Side-chain substitutions in a minibinder against a heptose bisphosphate phosphatase

A tryptophan on a short helix was the most distinctive residue of the site, lying beside a hydrophobic strand on D,D-heptose 1,7-bisphosphate phosphatase from Acetobacteraceae. The starting design, a 64-residue minibinder, paired one of its own strands with that one. All structures and binding effects described here were computed, and none was measured.

Target sequence: MLERRPIVPGTPALFLDRDGVVNIDTGYLSDPESVTLRDGAAKMIAAFNAAAWPVVIVSNQSGLGRGYFDLCTMLAVQERIEAMLLQEGAYINAVFLCGADPDDISPLAKWRKPEPGMLTTAGLLYGIDLARSVLVGDKISDMQAAASAGLCRGFLVEDCFTSSIQTIPIHTVNHLSEIFPEFLLS

Starting binder sequence: MLGIIYENDGLKIARELDKDNYYVFYKGEKIKIKKSYAFELLKKARIIIIDYNKGEVIFIPPER

Computed backbone of the complex, before any changes:
């Protein structure tokens, strides 16, 4: 039986975008039966689980604010993803979902990547050492959020852009198997 | 945990992940509510935090 390690304050975390990193991005994913894990995602997560790094998903879900799906539907997709990860021996510690529409002007919109709010809030809630933490994403907005939150580095999967300059190192990878805790020396 | 994020928040709602149970926080207590009532309260929620270690889901509506 897989048991989740507790989140120990003062440790670095692995932050992950969801769509395009943990699962295949289908655009406004709303059907749990359509979930497909990205190749290598479960192995990567399990390696960080074993190294006692908290694993935290931070995901923009603007379909909620746009009305393309409701809260119950969004949660069902997330529950499916976690179940599939557990079947592969991996687990997530926490998930942050921002359903604000990109045009939302309320204070909650600043949680939406590239704003760093989900990352900085996870840091405050769990005592995560953001300066030693890393983020894996497939969009420039993920790298921007990581830089704004002061993370150690970002990993950009399947490099869609080469001209992004950030205040932290960005490593482009072709497959998630290139990302593992021993790579990240203190 | 909600106190750190929602120090000046109005109504806060929580859900247990393994049980279809919904709660509101009222006067420092977590009070169970019906699912249908919870969904009426949650129509405007935009920030969702799932804590798998605690087995809780926290929903934050926009500010009034």
């Amino acid at each position: 039986m897989l048991e989740r390690r507790p989140i120990v304050p003062g440790t670095p975390a692995l932050f992950l975008d969801r769509d395009g990193v943990v699962n295949i991005d289908t655009g406004y994913l709303s059907d749990p039966e359509s979930v497909t894990l990205r190749d290598g995602a479960a192995k990567m997560i399990a390696a960080f689980n074993a190294a006692a790094w908290p694993v935290v998903i931070v995901s923009n879900q603007s379909g909620l604010g746009r009305g393309y799906f409701d809260l119950c539907t969004m949660l069902a997709v997330q529950e499916r993803i976690e179940a599939m990860l557990l079947q592969e021996g991996a687990y997530i510690n926490a998930v942050f979902l921002c359903g604000a529409d990109p045009d939302d002007i309320s204070p909650l919109a600043k949680w939406r990547k590239p704003e760093p709010g989900m990352l900085t809030t996870a840091g405050l809630l769990y005592g995560i050492d953001l300066a030693r933490s890393v983020l894996v994403g497939d969009k420039i907005s993920d790298m921007q959020a990581a830089a704004s939150a002061g993370l150690c580095r970002g990993f950009l999967v399947e490099d869609c852009f080469t001209s992004s300059i950030q205040t932290i190192p960005i490593h482009t990878v072709n497959h998630l198997s290139e990302i593992f805790p021993e790579f990240l020396l203190s | 945990m909600l106190g750190i994020i929602y120090e000046n928040d109005g109504l806060k709602i929580a859900r247990e992940l393994d049980k279809d149970n919904y709660y509101v926080f009222y006067k420092g207590e977590k009070i169970k509510i019906k699912k249908s009532y919870a969904f009426e309260l949650l129509k405007k929620a935009r920030i969702i935090i799932i804590d798998y270690n605690k087995g809780e889901v926290i929903f934050i509506p926009p500010e009034r």

Binder residues R46, I48, I50 and Y52 made backbone hydrogen bonds to target G99, L97, V95 and N93, respectively. On one face of the binder strand, I47 and I49 met the target tryptophan, W111; on the other, I48 and I50 met the target helix bearing L71, M74 and L75. Each trial introduced substitutions into the best binder so far, termed the parent, and was compared with it.

The first trial combined R15H and N53L, and predicted binding was reduced. Binder R15, on the first strand, had formed a salt bridge with target E79 that histidine did not replace. Loop residue N53 had hydrogen-bonded to target N93 and the R5 backbone, whereas leucine only rested against target P6. Either loss of polar contact could have been responsible.

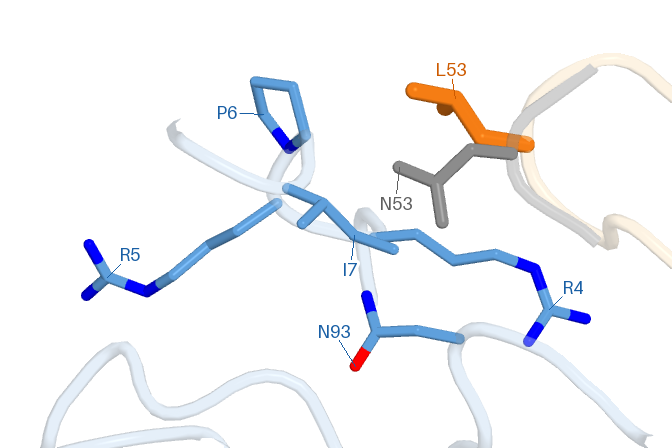
N53L near target R4, R5, P6, I7 and N93, with the old side chain in gray, the new in orange and target residues in blue. Throughout, dashed lines are the polar contacts of just the one model drawn; a bond that most other predictions lack is treated as absent in the text.

With N8S and I50T, predicted binding was essentially unchanged. Binder loop position 8 had no stable target contact in either form. Threonine at 50 kept the backbone bond to target V95 and exchanged packing against L75, Q78 and V95 for a hydrogen bond to Q78. That bond may have offset the lost hydrophobic contact.

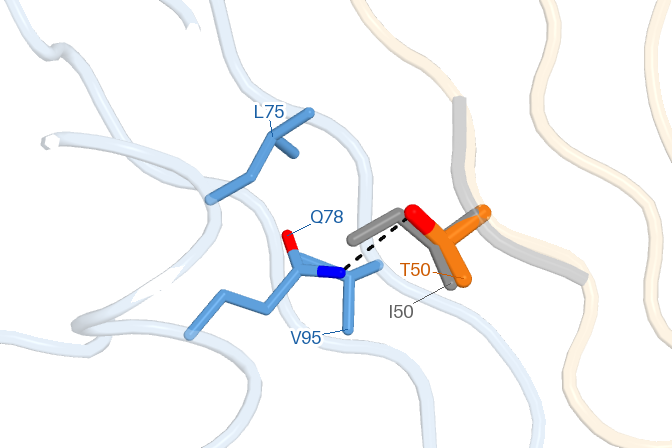
I50T beside target L75, Q78 and V95.

The modelled interaction became weaker with F39Y and Y52I. On the binder's second helix, Y39 still lay against target C72 and added a hydrogen bond to its backbone. I52 retained the tyrosine's partners, target R4, E82, I92, N93 and V95, although binder I50 lost contact with Q78. These small differences did not clearly explain the decline.

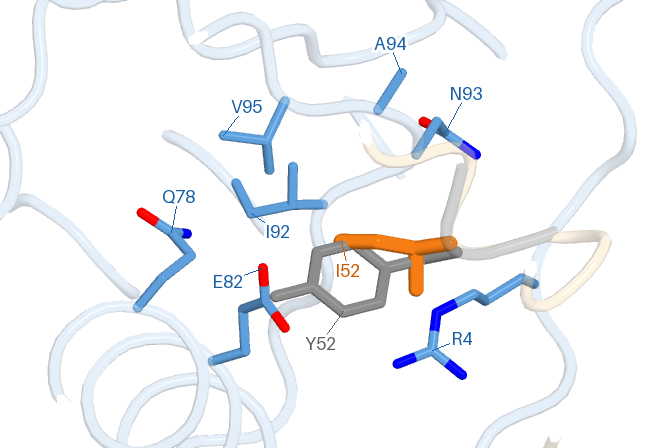
Y52I among target R4, E82, I92, N93 and V95.

A45I together with I50L was expected to reduce affinity. Binder loop residue 45 went from grazing target L64 to packing against L71. Leucine at 50 kept the same partners as isoleucine, but binder I48 lost its packing on target L97. A slightly poorer fit of the strand, which generally favors β-branched residues, was one possible cause.

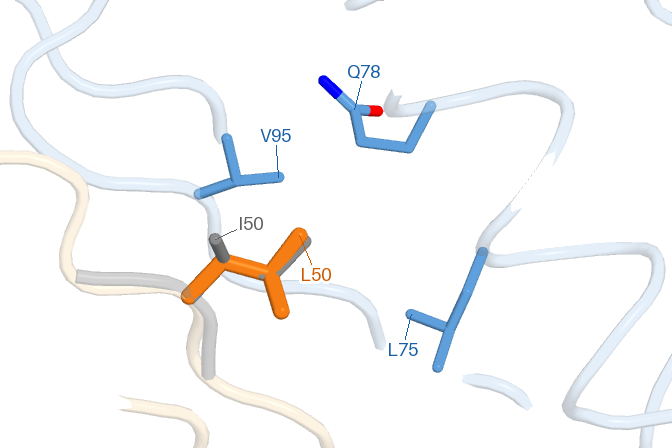
I50L beside target L75, Q78 and V95.

After I50Y and Y52R, predicted binding was greatly reduced. No reliable bound arrangement emerged, so new contacts could not be assigned. Tyrosine may have been too bulky for the space between target L75, Q78 and V95, although this trial alone could not separate its effect from that of the arginine.

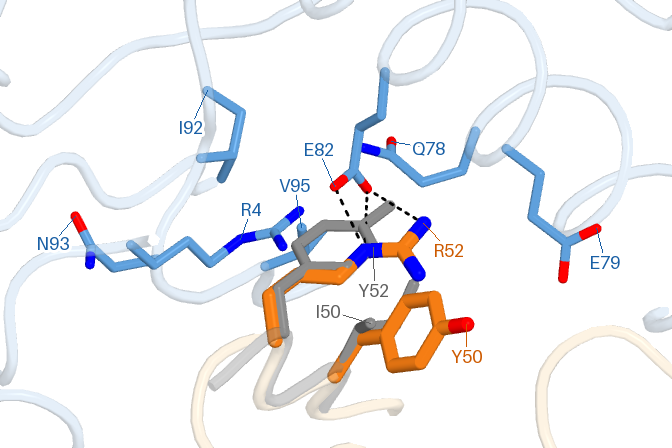
I50Y and Y52R with target R4, Q78, E82, N93 and V95.

The pair D51Y and F59Y weakened the modelled interaction. Binder D51 had hydrogen-bonded to target Y126, but the binder now docked differently, placing Y51 against target L64 and G99. On the fifth binder strand, Y59 touched target L75 alone, where phenylalanine had also covered L71. The aspartate's bond may have helped to hold the original alignment.

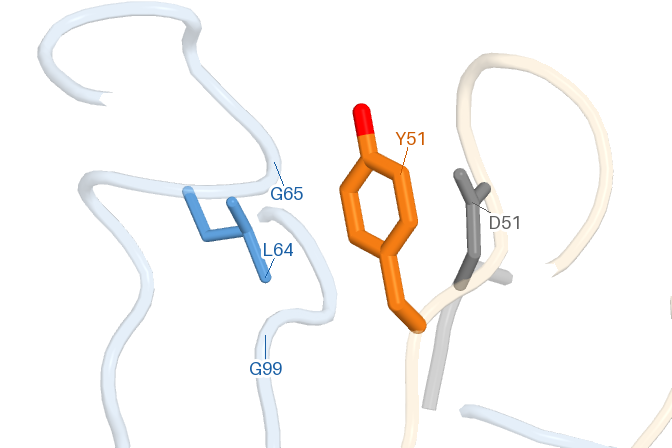
D51Y near target L64, G65 and G99, with the old binder overlaid on the new pose.

P61A was expected to enhance affinity, and this variant became the parent. Both proline and alanine, on the fifth binder strand, merely brushed target L108. The gain appeared elsewhere, as binder loop residue D9 formed a salt bridge with target K110 and both packed against and hydrogen-bonded to W111. Removing the proline's backbone constraint may have let the binder settle toward this helix.

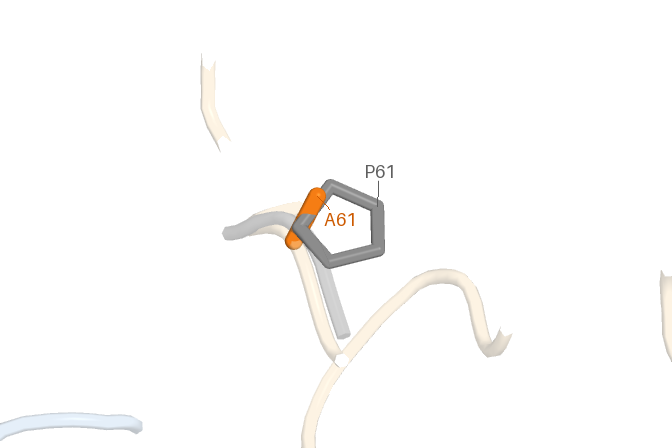
P61A, with no target residue near enough to be drawn.

Predicted binding was reduced by R15Y and Y52F. Binder R15 had no stable contact in this parent, and tyrosine only skimmed target L75. F52 preserved the contacts of Y52 despite lacking its hydroxyl. Binder D9, however, lost its interactions with target K110 and W111, an indirect change that could not be traced to either substitution.

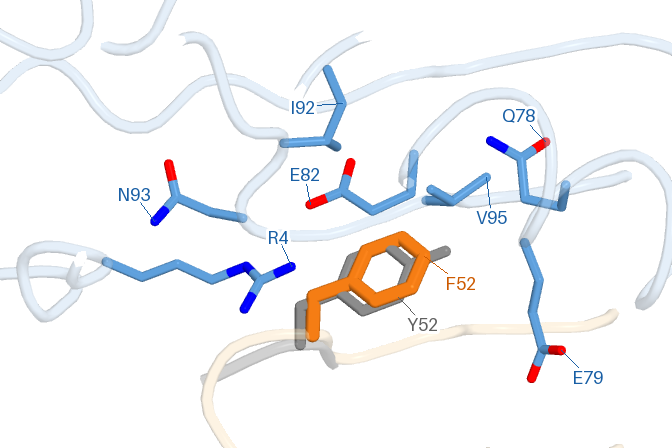
Y52F among target R4, E82, I92, N93 and V95.

R46E left predicted binding about the same. At the start of the paired binder strand, arginine had lain against target G65, G99 and L108. Glutamate packed on A100 and L108, hydrogen-bonded to S106 and kept the backbone bond to G99. Tolerance of a charge reversal suggested that the backbone mattered more here than the charge.

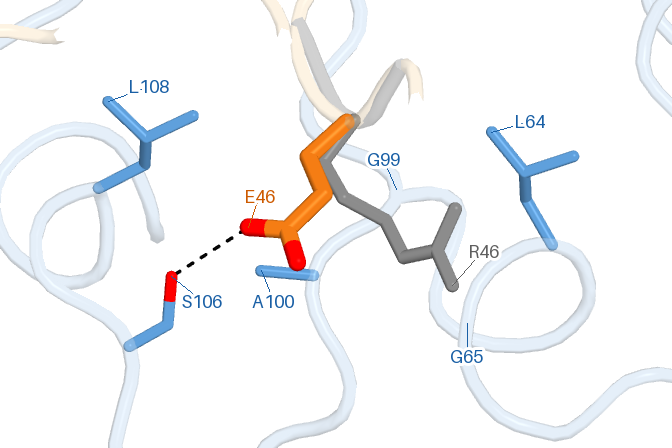
R46E near target G65, G99, A100, S106 and L108.

When D51G and A61K were combined, the modelled interaction became much weaker. The binder shifted to another pose, with G51 only loosely near target G99, A100 and L108, and K61 making no lasting contact. Glycine removed the bond to target Y126 and probably loosened the strand. Both replacements of D51 had thus accompanied a changed pose, though neither was tested alone.

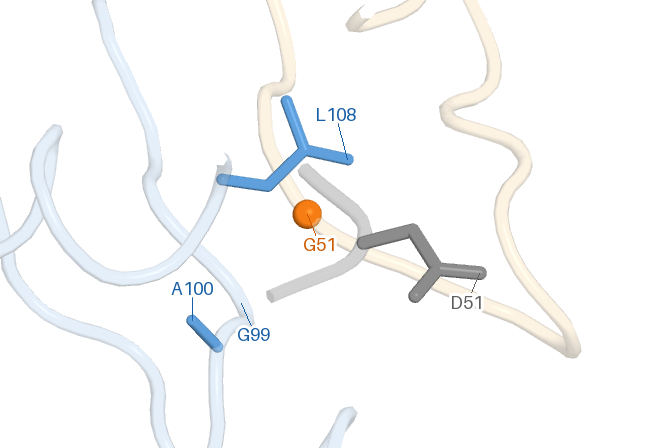
D51G near target G99, A100 and L108, with the old binder overlaid on the new pose.

M1G and Y6L improved predicted binding, and both were carried forward. Glycine removed a marginal contact between the binder's N terminus and target L125. On the first binder helix, leucine kept the tyrosine's packing against target W111 but not T121, and binder D9 lost its hydrogen bond to W111. Leucine may have fitted the indole ring better, but the contacts themselves did not explain the gain.

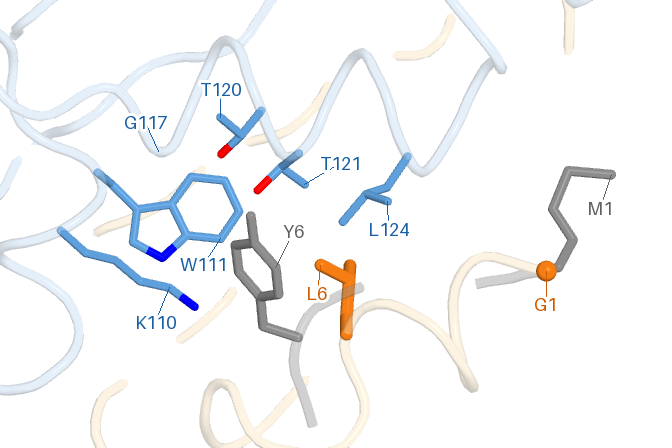
Y6L and M1G, with target K110, W111, T121 and L124.

I48V made no appreciable difference to predicted binding and was not adopted at this point. The shorter binder side chain no longer reached target L71, but kept its packing against M74 and L97 and its backbone bond to L97. A smaller β-branched hydrophobic residue appeared sufficient in the middle of the strand.

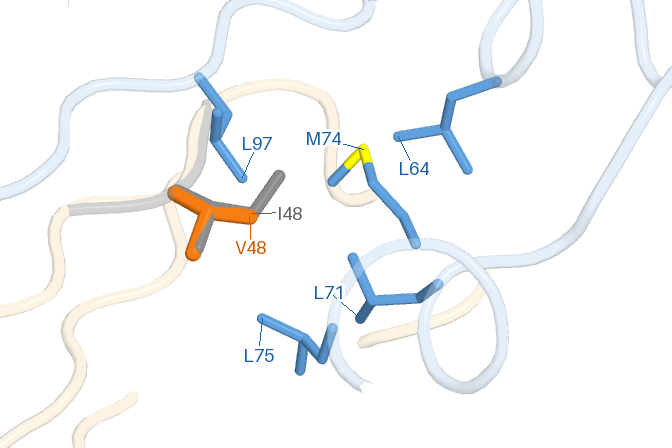
I48V beside target L71, M74 and L97.

D9S with I48K was expected to reduce affinity sharply. Serine abolished the binder's salt bridge to target K110. The pose changed, and K48 lay against target F96, L125 and Y126, hydrogen-bonding to the last, away from the L71 and M74 patch. The cost of burying a charge in that patch plausibly drove the rearrangement, although the lost salt bridge may have contributed.

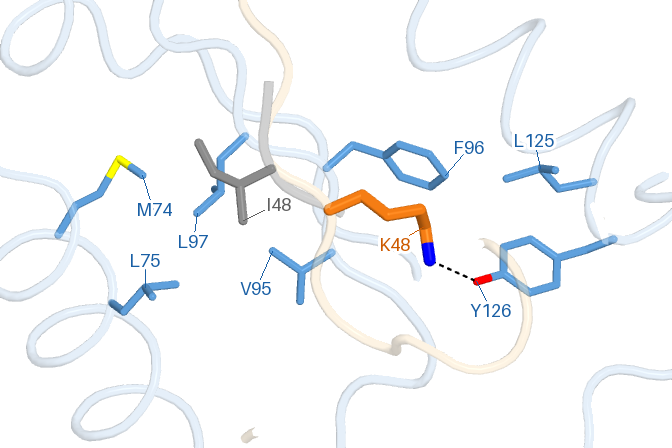
I48K with target M74, F96, L97, L125 and Y126.

The single substitution F59L made the modelled interaction weaker. The binder's phenylalanine had spanned target L71 and L75, whereas leucine reached only L71. Binder L2 and I5 also lost their packing against the target helix carrying L124 and L125, suggesting that the ring helped to seat the whole binder.

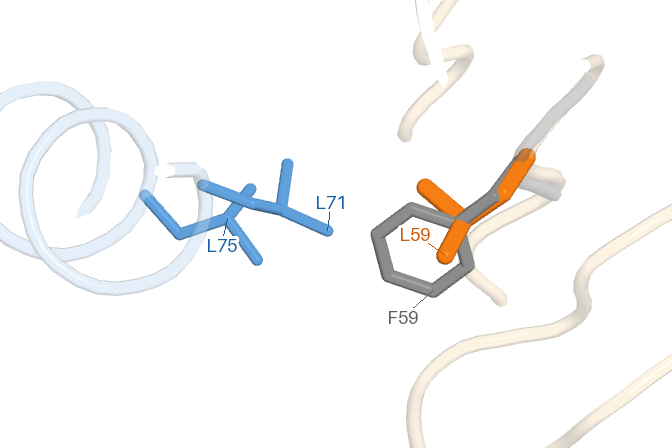
F59L beside target L71 and L75.

F59A reduced predicted binding. Alanine made no stable contact, leaving both target leucines without this binder partner. Together with the leucine and tyrosine variants, it indicated a preference for a large, wholly nonpolar ring at position 59.

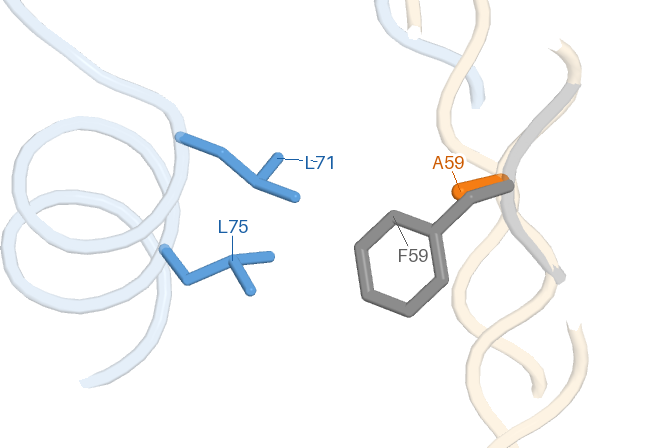
F59A beside target L71 and L75.

Following I5F and Y52R, predicted binding was roughly unchanged. On the first binder helix, F5 kept target L125 but lost L124. R52 formed salt bridges with target E79 and E82, perhaps offset by its proximity to the like-charged target R4 and by lost packing along the strand. Since arginine was tolerated here, I50Y became the likelier cause of the earlier large decline with I50Y and Y52R.

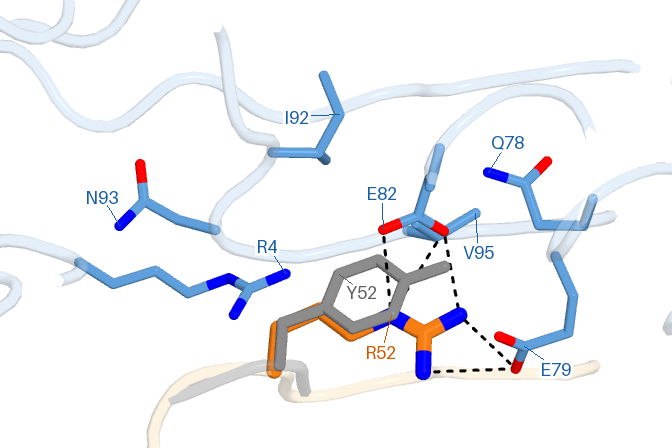
Y52R near target R4, E79, E82 and N93.

The modelled interaction grew stronger with I48V and N53Q, which together gave the new parent. Binder V48 again packed on target M74 and L97. Q53 exchanged the asparagine's bonds to target R5 and N93 for packing against I7 and a hydrogen bond to its backbone. Binder Y52 gained a hydrogen bond to target E82, while losing its packing on I92 and its backbone bond to N93. Because I48V alone had been neutral in the same parent, the gain was best attributed to glutamine, whose longer reach probably suited the target's N-terminal loop.

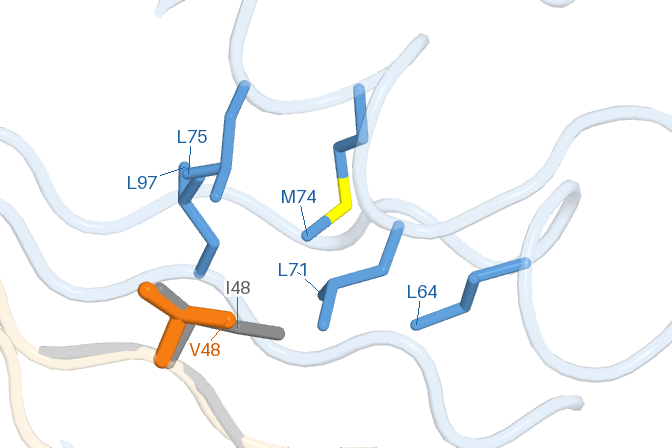
I48V beside target L71, M74 and L97.

I47T and A61Y lowered predicted binding substantially. Binder I47 had packed among target C98, L108 and W111, and the smaller, more polar threonine retained only W111. Y61, like alanine, scarcely touched L108, and binder R46 lost its contact with that residue. Poorer filling of this hydrophobic recess was a likely cause, though the bulky tyrosine could not be excluded.

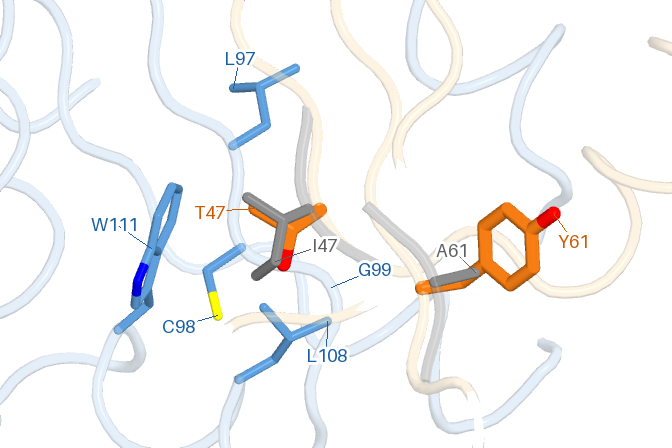
I47T and A61Y with target C98, L108 and W111.

The best design overall carried M1G, Y6L, I48V, N53Q and P61A. Its predicted binding was greatly improved over the starting design, and its interface was modelled with confidence.

Final binder sequence: GLGIILENDGLKIARELDKDNYYVFYKGEKIKIKKSYAFELLKKARIVIIDYQKGEVIFIAPER

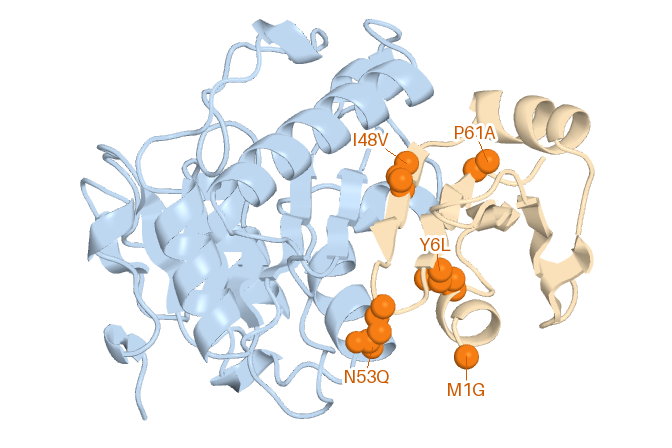
The final complex, with the target in pale blue, the binder in pale orange and side chains that differ from the start as orange spheres.

The predictions favored a binder strand paired with target V95, L97 and G99 through positions 50, 48 and 46, with hydrophobic side chains on both faces. Around target W111, the preferred binder residues were isoleucine at 47 and 49 and leucine at 6, with D9 bridging to target K110. On the opposite face, position 48 accepted isoleucine or valine, position 50 accepted isoleucine or threonine, and phenylalanine at 59 best covered target L71 and L75. Polar contacts completed the interface, from binder D51 to target Y126, Y52 to E82 and Q53 to the I7 backbone. Position 46 tolerated either charge, and alanine was preferred to proline at 61.

The models argued most directly against shrinking binder F59. Less certainly, because these substitutions came in pairs, they disfavored a charge at 48, an aromatic ring at 50, a small polar residue at 47, large residues at 61 and removal of the aspartate at 51.